# Antibody contacts on a charged helical face of a REM-1 domain

The REM-1 domain of the protein kinase C-like protein from Cochliobolus heterostrophus posed a problem of mixed charge. Its helices placed acidic and basic side chains close together around a few hydrophobic ones, so a charge that suited one target residue risked repelling its neighbor.

Target sequence: KYDTPHLGPRIQLMLTQLEFKLSVEKQYKDGIEKMVRLYQMEGDRKSKQDAEAKRIESNQKIQLLKHSLKRYEDLHVD

Starting antibody Fv: VH: QVQLVQSGAEVKKPGASVKVSCKGSGYNFTSSEIHWVRQAPGQRLEWIGEIDLLIRKIKYNQKFKGRVTLTVDISASTAYMELSSLRSEDTAVYYCARESWTGGLDIWGQGTLVTVSS VL: DVVMTQSPLSLPVTPGEPASISCRSSQSLYEPGTPDQFNWYLQKPGQSPQLLIYGISNRASGVPDRFSGSGSGTDFTLKISRVEAEDVGVYYCMQSLHLPHTFGQGTKVEIK

Folding the sequences together gives this model.
């Protein structure tokens, strides 16, 4: 492996950006899970179903972000 | 090298508390989830709790009913588990482990034996 | 709590022969749109557990291809196509979908 001085900082910047996006999405998912529980308690089946769909979409985004983080992290390792 | 290094063995009396440290190195400590797992002699692994360092969210196994506290010192890249009101059945090896991006606990500390005896 | 039940609990094996370990959960571990939250660990004598399989069937880094995982819902299997001496230890399944996360009792694999 050869050292590429400008590549390291670019990879680190991307890792930082992906980690931020992941933290935002995880917090969003936490909110969705709370709404699912609330709608369950209220017996609001339609709103619960809609919130569960959003939870699925959020999980998918989280997995894509994690996959990207893994990929960039592997490039960063010597 | 990515690793988790734990504090040394502890001997405690019933009713005391113990605080086990877990220092991470070789990776971005704040971007991971740290789990705590124990293993009493001859018993299965038992999950104690986890801390998501990215969003500072903690989850606990309710079995421990507020006896366990998970904390972190980010500047020292060190996670801590404190277990209070110790009982003889808390005698176990306590592990910290990191959750990988892809899932699963891919890096484990070496374990900390906590012995509780009168 | 989700109970994880392994079978067998003791598995003496002859080197070069296949081995199979079963793990059953008391609740389904399937959730649409969520990564599979089922893993296998190996604890070799005197060592910390090490990740073997994550997400039911994916080998962790450095794990030989003689190890394979399969299953769905409540029934999961770990297979070793040709057991080697270095494979001895206690194998644990783990679920991390439901709180608290739980492990199976362990399956002790040893050379006979």
């Amino acid at each position: 492996k050869y050292d590429t001085p400008h590549l390291g900082p670019r990879i680190q910047l991307m890792l930082t950006q992906l980690e931020f996006k992941l933290s935002v999405e995880k917090q969003y998912k936490d909110g969705i899970e709370k709404m699912v529980r609330l709608y369950q308690m209220e017996g609001d089946r339609k709103s619960k179903q809609d919130a569960e769909a959003k939870r699925i979409e959020s999980n998918q985004k989280i997995q894509l972000l994690k996959h990207s983080l893994k990929r960039y992290e592997d490039l960063h390792v010597d | 090298q990515v690793q988790l290094v734990q504090s040394g063995a502890e001997v405690k009396k019933p009713g005391a508390s113990v605080k086990v440290s877990c220092k991470g190195s070789g990776y971005n400590f704040t971007s991971s989830e740290i789990h705590w797992v124990r293993q009493a002699p001859g018993q299965r692994l038992e999950w104690i709790g986890e801390i998501d360092l990215l969003i500072r969210k903690i989850k606990y196994n309710q079995k421990f009913k507020g006896r366990v506290t998970l904390t972190v010192d980010i500047s020292a890249s060190t996670a801590y588990m404190e277990l209070s009101s110790l009982r003889s059945e808390d005698t176990a090896v306590y592990y910290c482990a990191r959750e990988s991006w892809t899932g699963g606990l891919d890096i484990w500390g070496q374990g900390t034996l906590v012995t509780v005896s009168s | 709590d989700v109970v994880m039940t392994q079978s067998p609990l003791s598995l003496p094996v002859t080197p070069g022969e296949p081995a199979s370990i079963s793990c059953r959960s008391s609740q389904s571990l399937y959730e649409p749109g969520t990564p599979d939250q089922f893993n296998w660990y190996l604890q070799k004598p005197g060592q910390s557990p090490q990740l073997l399989i994550y997400g039911i069937s994916n080998r962790a880094s450095g794990v030989p291809d003689r190890f394979s995982g399969s299953g769905s819902g409540t029934d999961f299997t770990l297979k070793i196509s040709r057991v080697e001496a270095e494979d001895v230890g206690v194998y644990y399944c783990m679920q991390s979908l439901h709180l608290p996360h739980t492990f199976g009792q362990g399956t002790k694999v040893e050379i006979k």

All structures and outcomes here were computed, and none was tested experimentally. Binder residues are marked HC (heavy chain) or LC (light chain) and numbered sequentially along each chain. Unmarked residues belong to the target.

At the start, HC E33 and HC D52 formed salt bridges with K26, and HC K57 with D30. HC L54, HC I55 and HC W101 supplied packing, while the first light-chain loop reached R55, N59 and Q63.

## The acidic patches

With HC S31R and HC W101Y, the binder's predicted hold on the target tightened. Serine had only rested against E19, whereas arginine formed salt bridges with both E19 and E73. Tyrosine kept tryptophan's hydrogen bond to E73 and its packing on L69, K70 and E73, exchanging L22 for K66. The new charge pairs plausibly helped, though the two contributions were not separated. Both substitutions were kept.

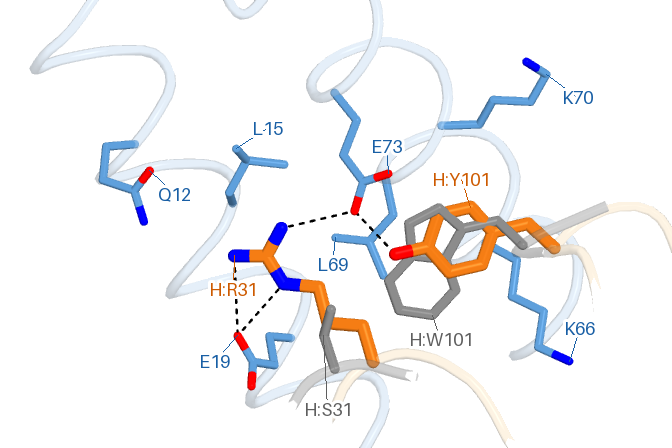
HC S31R and HC W101Y near E19, K66, L69, K70 and E73, with old side chains gray, new ones orange and target residues blue. The close-ups each come from a single predicted structure, whose polar contacts are dashed; the text counts only contacts that most of the models share.

The mutant adding LC E31R and LC P35E probably bound more strongly, according to the prediction. LC position 31 traded a salt bridge with R55 for two with target E33 and E52, at the price of a positive charge beside R55. Glutamate retained proline's contact with Q63 and added hydrogen bonds to N59 and Q63. The loop's backbone also gained bonds to R55 and N59, suggesting a better-seated loop. Both substitutions were carried forward.

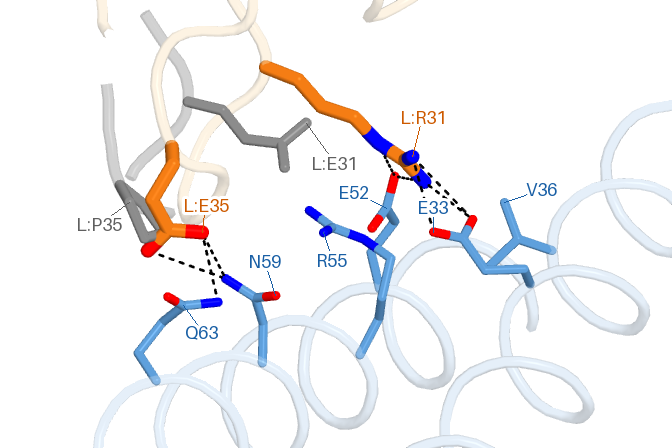
LC E31R and LC P35E with target E33, E52, R55, N59 and Q63.

## The rim of the interface

Against the best design so far, HC N28R with LC Y30F was computed to be about equivalent. Arginine turned a marginal contact with E19 into a salt bridge, perhaps redundant because HC R31 already paired there. Neither ring at LC position 30 touched the target consistently. The pair was not kept.

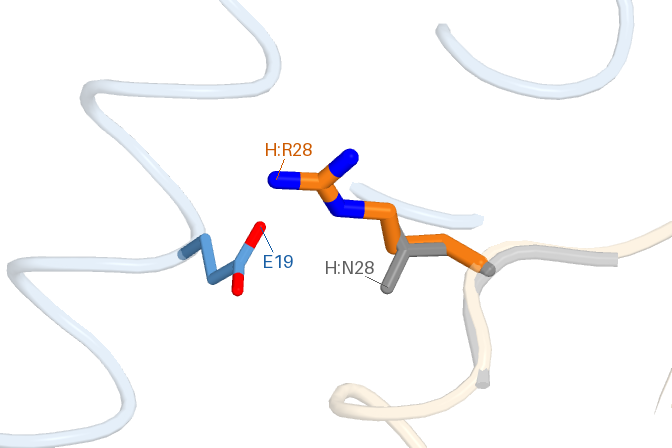
HC N28R beside E19.

Introducing LC Y30F with LC H101Y left predicted binding roughly steady. Neither position had a lasting target contact before or after, and the loss of two light-chain hydrogen bonds elsewhere carried no evident cost. The design stayed as it was.

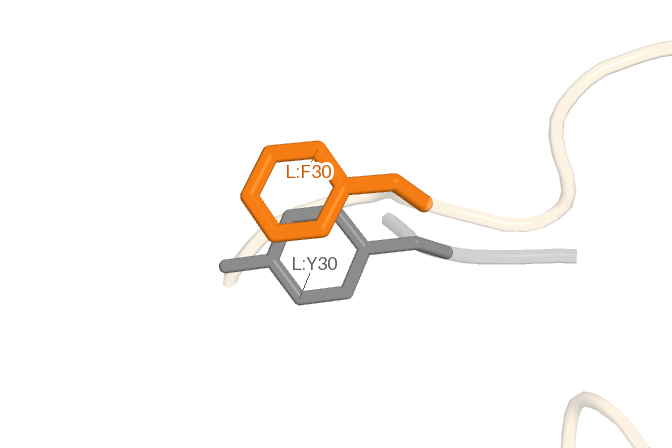
LC Y30F, with no target residue close enough to draw.

## Contacts along the helices

By the model's account, HC R31Y with LC R31Q likely diminished binding greatly. Tyrosine lay against E19, L69 and E73 but could not replace the heavy-chain arginine's salt bridges. Glutamine bonded to N59 in place of the bridges to target E33 and E52. Losing charge pairs at both acidic patches was a plausible cause, and both arginines were retained.

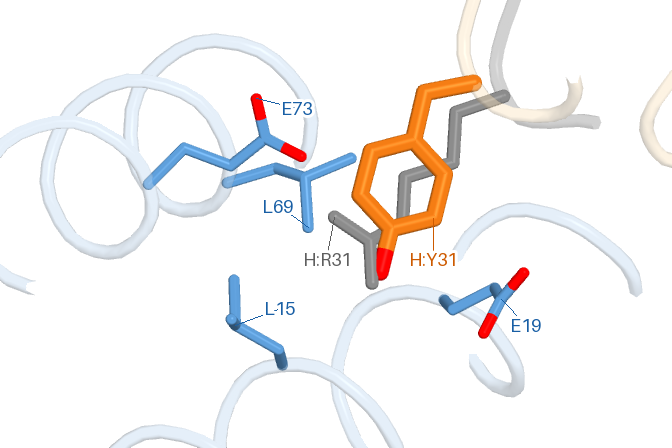
HC R31Y among L15, E19, L69 and E73.

With HC Y101L and LC R31L, the modelled hold loosened. The heavy-chain leucine touched the same residues as tyrosine but could not hydrogen-bond to E73. The light-chain leucine lay against I56 and N59, without arginine's salt bridges. The pose also shifted, making the loss hard to assign, and the mutant was dropped.

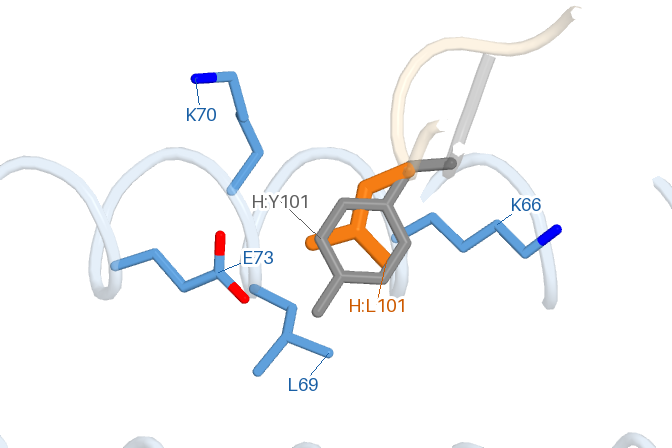
HC Y101L with K66, L69, K70 and E73.

The mutant combining HC Y101L and LC E35D was expected to bind less strongly. Leucine kept L69 and K70 but lost K66 and E73. Aspartate, one carbon shorter than glutamate, only grazed Q63 and apparently could not reach its former hydrogen-bond partners. Either loss could have mattered, and neither substitution was kept.

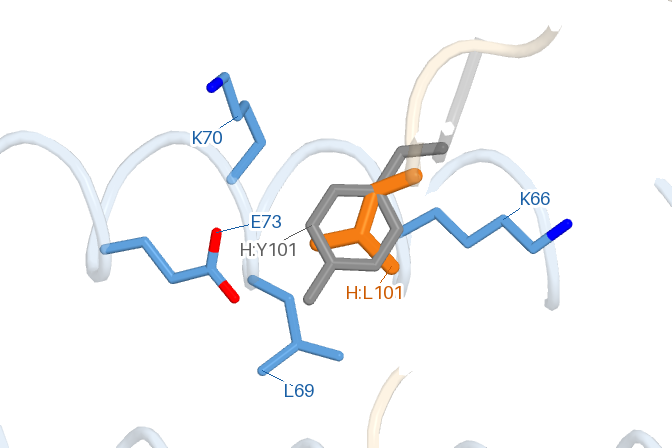
HC Y101L shown beside K66, L69, K70 and E73.

Relative to the best design so far, HC R31Y with HC D52E was predicted to be far worse. Tyrosine again gave up the bridges to E19 and E73. The longer acid still paired with K26 but approached the like-charged D30. HC E33 also lost its bridge to K26, and HC L54 its packing on L22 and S23, so conserving a charge seemed no guarantee of preserving its surroundings. Both were discarded.

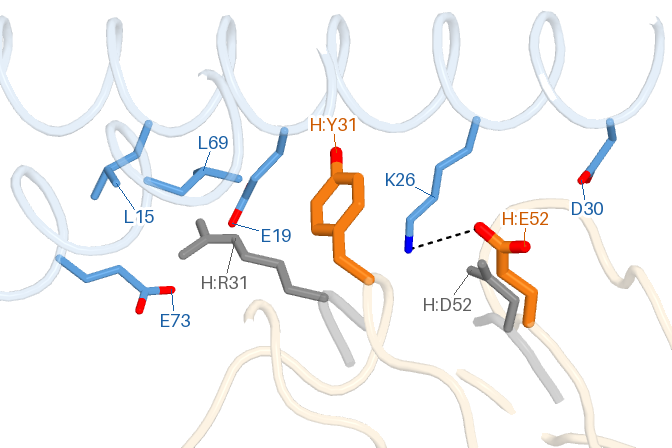
HC R31Y and HC D52E with E19, K26, D30 and E73.

Introducing HC Y101L with LC R31K gave looser predicted binding. Leucine again held only L69 and K70, without the bond to E73. Lysine stayed near the positive R55 but did not reproduce arginine's bridges to target E33 and E52. The pair was set aside.

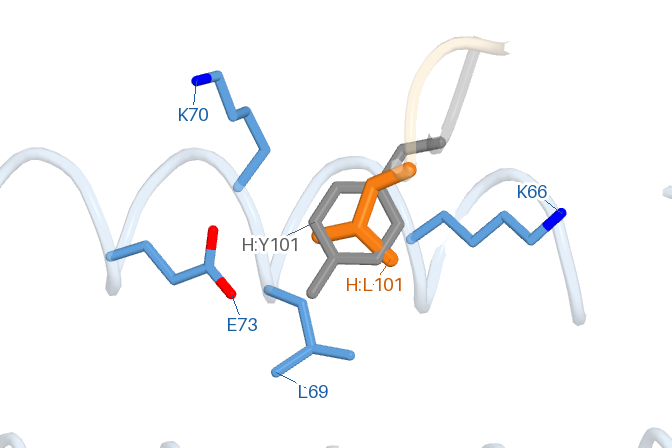
HC Y101L and the target residues K66, L69, K70 and E73.

The model indicated that HC R31S with LC E35N likely weakened binding. Serine offered E19 a hydrogen bond in place of the two salt bridges, and HC Y101 lost its bond to E73. Asparagine preserved glutamate's contacts with N59 and Q63, which made the heavy-chain reversion the likelier cause. Neither was adopted.

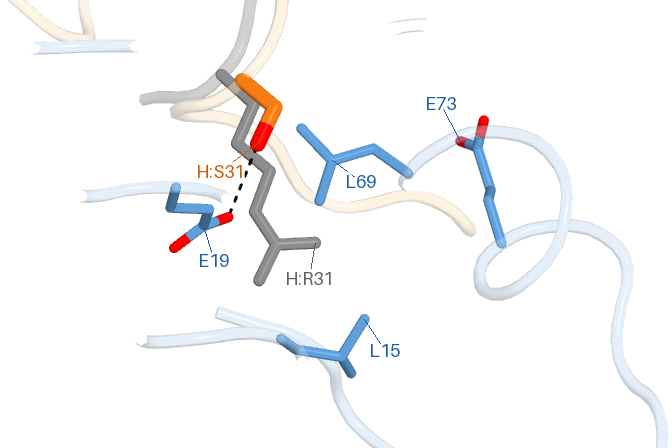
HC R31S near L15, E19, L69 and E73.

With HC E33K and LC P32Y, the predicted hold loosened sharply. Previously HC E33 had paired with K26, and the backbone of LC P32 had bonded to R55. The mutant could not be placed reliably, so its contacts were unknown. A lysine facing K26 might have been repelled, and replacing proline might have reshaped the loop. It was not carried forward.

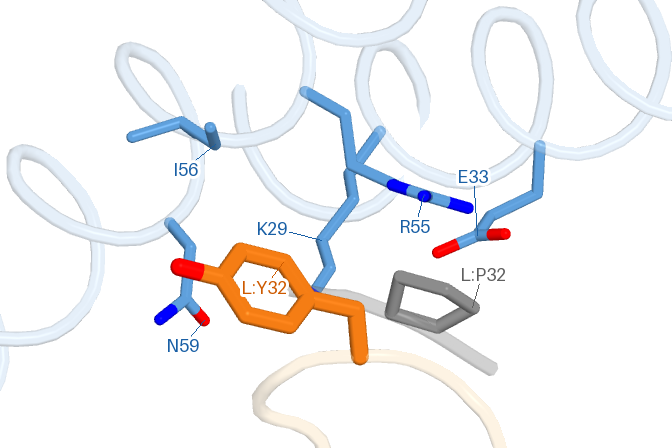
LC P32Y near target K29, E33, R55, I56 and N59, with the old binder laid onto the new pose.

The mutant carrying HC Y101Q and LC R31E probably bound less strongly, as modelled. Glutamine only brushed the surface that tyrosine had covered. Glutamate paired with R55 and bonded to N59, but the bridges to target E33 and E52 disappeared, along with neighboring loop hydrogen bonds. A flexible polar side chain seemed a poor replacement for the ring, although its effect was not isolated. Both were dropped.

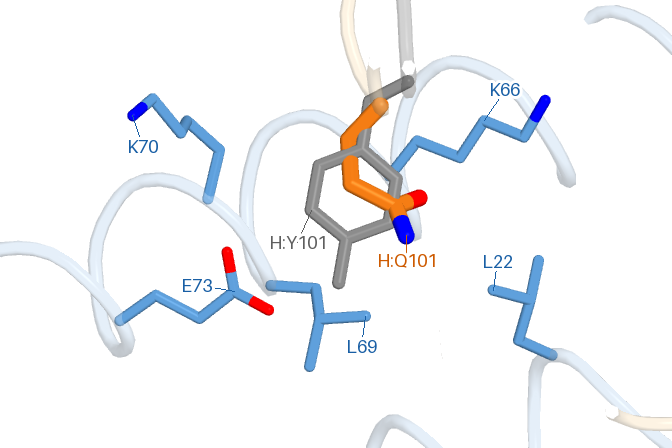
HC Y101Q with L22, K66, L69, K70 and E73.

## The light-chain loop and flanking positions

Compared with the best design so far, HC T30N with LC R31K came out about equal in the prediction. Asparagine lost threonine's faint contact with E19, and lysine again lacked the bridges to target E33 and E52. Those bridges therefore appeared dispensable, which pointed to HC Y101L as the likelier liability in the earlier mutant containing LC R31K. The design was left unchanged.

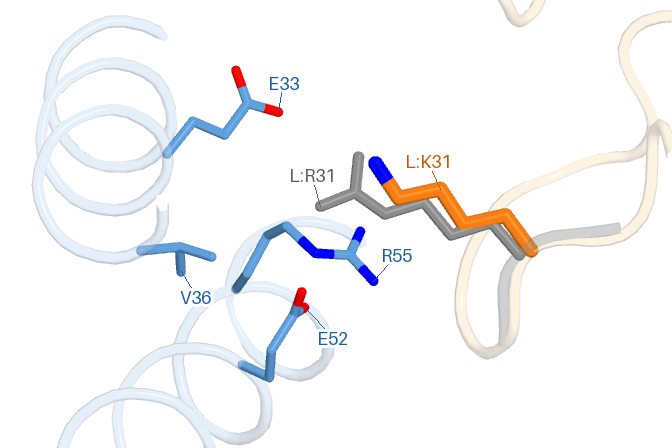
LC R31K with target E33, V36, E52 and R55.

Introducing HC S32H with LC H101Y gave tighter predicted binding. Neither position contacted the target steadily before or after, and LC T34 lost a hydrogen bond to R55, so the contacts did not explain the gain. LC H101Y had made little difference alongside LC Y30F, hinting at a role for the new histidine or for the combination. Both substitutions were kept.

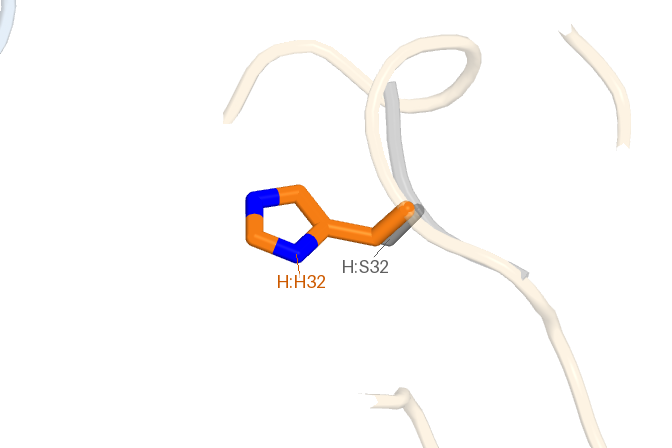
HC S32H, with no target residue near enough to be shown.

According to the model, HC T102Y with LC R31D likely had little effect on binding. Tyrosine added packing on H67 and K70, where threonine had made no lasting contact. Aspartate paired with R55 instead of target E33 and E52, and the loop lost hydrogen bonds to R55 and N59. Gains and losses may have cancelled, or both may have been small. Neither was kept.

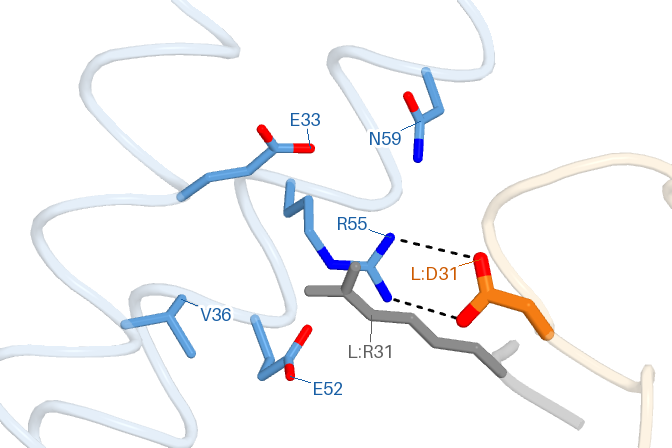
LC R31D with target E33, V36, E52, R55 and N59.

## The whole interface

The best design overall carried HC S31R, HC S32H, HC W101Y, LC E31R, LC P35E and LC H101Y. It was predicted to bind far better than the starting antibody, with a confidently modelled interface.

Final sequence: VH: QVQLVQSGAEVKKPGASVKVSCKGSGYNFTRHEIHWVRQAPGQRLEWIGEIDLLIRKIKYNQKFKGRVTLTVDISASTAYMELSSLRSEDTAVYYCARESYTGGLDIWGQGTLVTVSS VL: DVVMTQSPLSLPVTPGEPASISCRSSQSLYRPGTEDQFNWYLQKPGQSPQLLIYGISNRASGVPDRFSGSGSGTDFTLKISRVEAEDVGVYYCMQSLHLPYTFGQGTKVEIK

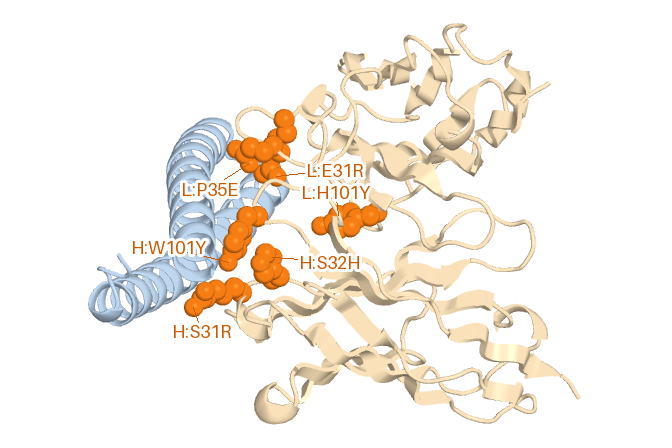
The final complex, with the target pale blue, the binder pale orange and side chains that differ from the start as orange spheres.

The predictions favored an arginine at HC 31 spanning E19 and E73, and a tyrosine at HC 101 that packed along K66, L69 and K70 while bonding to E73. Every mutant replacing either fared worse, though each also carried another substitution. Around them, the favored design kept acids at HC 33 and HC 52 facing K26. Its hydrophobic HC L54 and HC I55, and HC K57 opposite D30, were never varied.

On the light chain, the predictions favored backbone bonds to R55 and N59, with a polar side chain at LC 35 able to reach N59 and Q63. Arginine suited LC 31, but lysine and aspartate were tolerated in some pairings. HC H32 and LC Y101 were favored together despite making no steady target contact.

The substitutions to avoid, on this paired and predicted evidence, were neutral residues at HC 31, leucine or glutamine at HC 101, a shorter acid at LC 35, a longer acid at HC 52, and charge reversal at HC 33 combined with replacement of LC P32.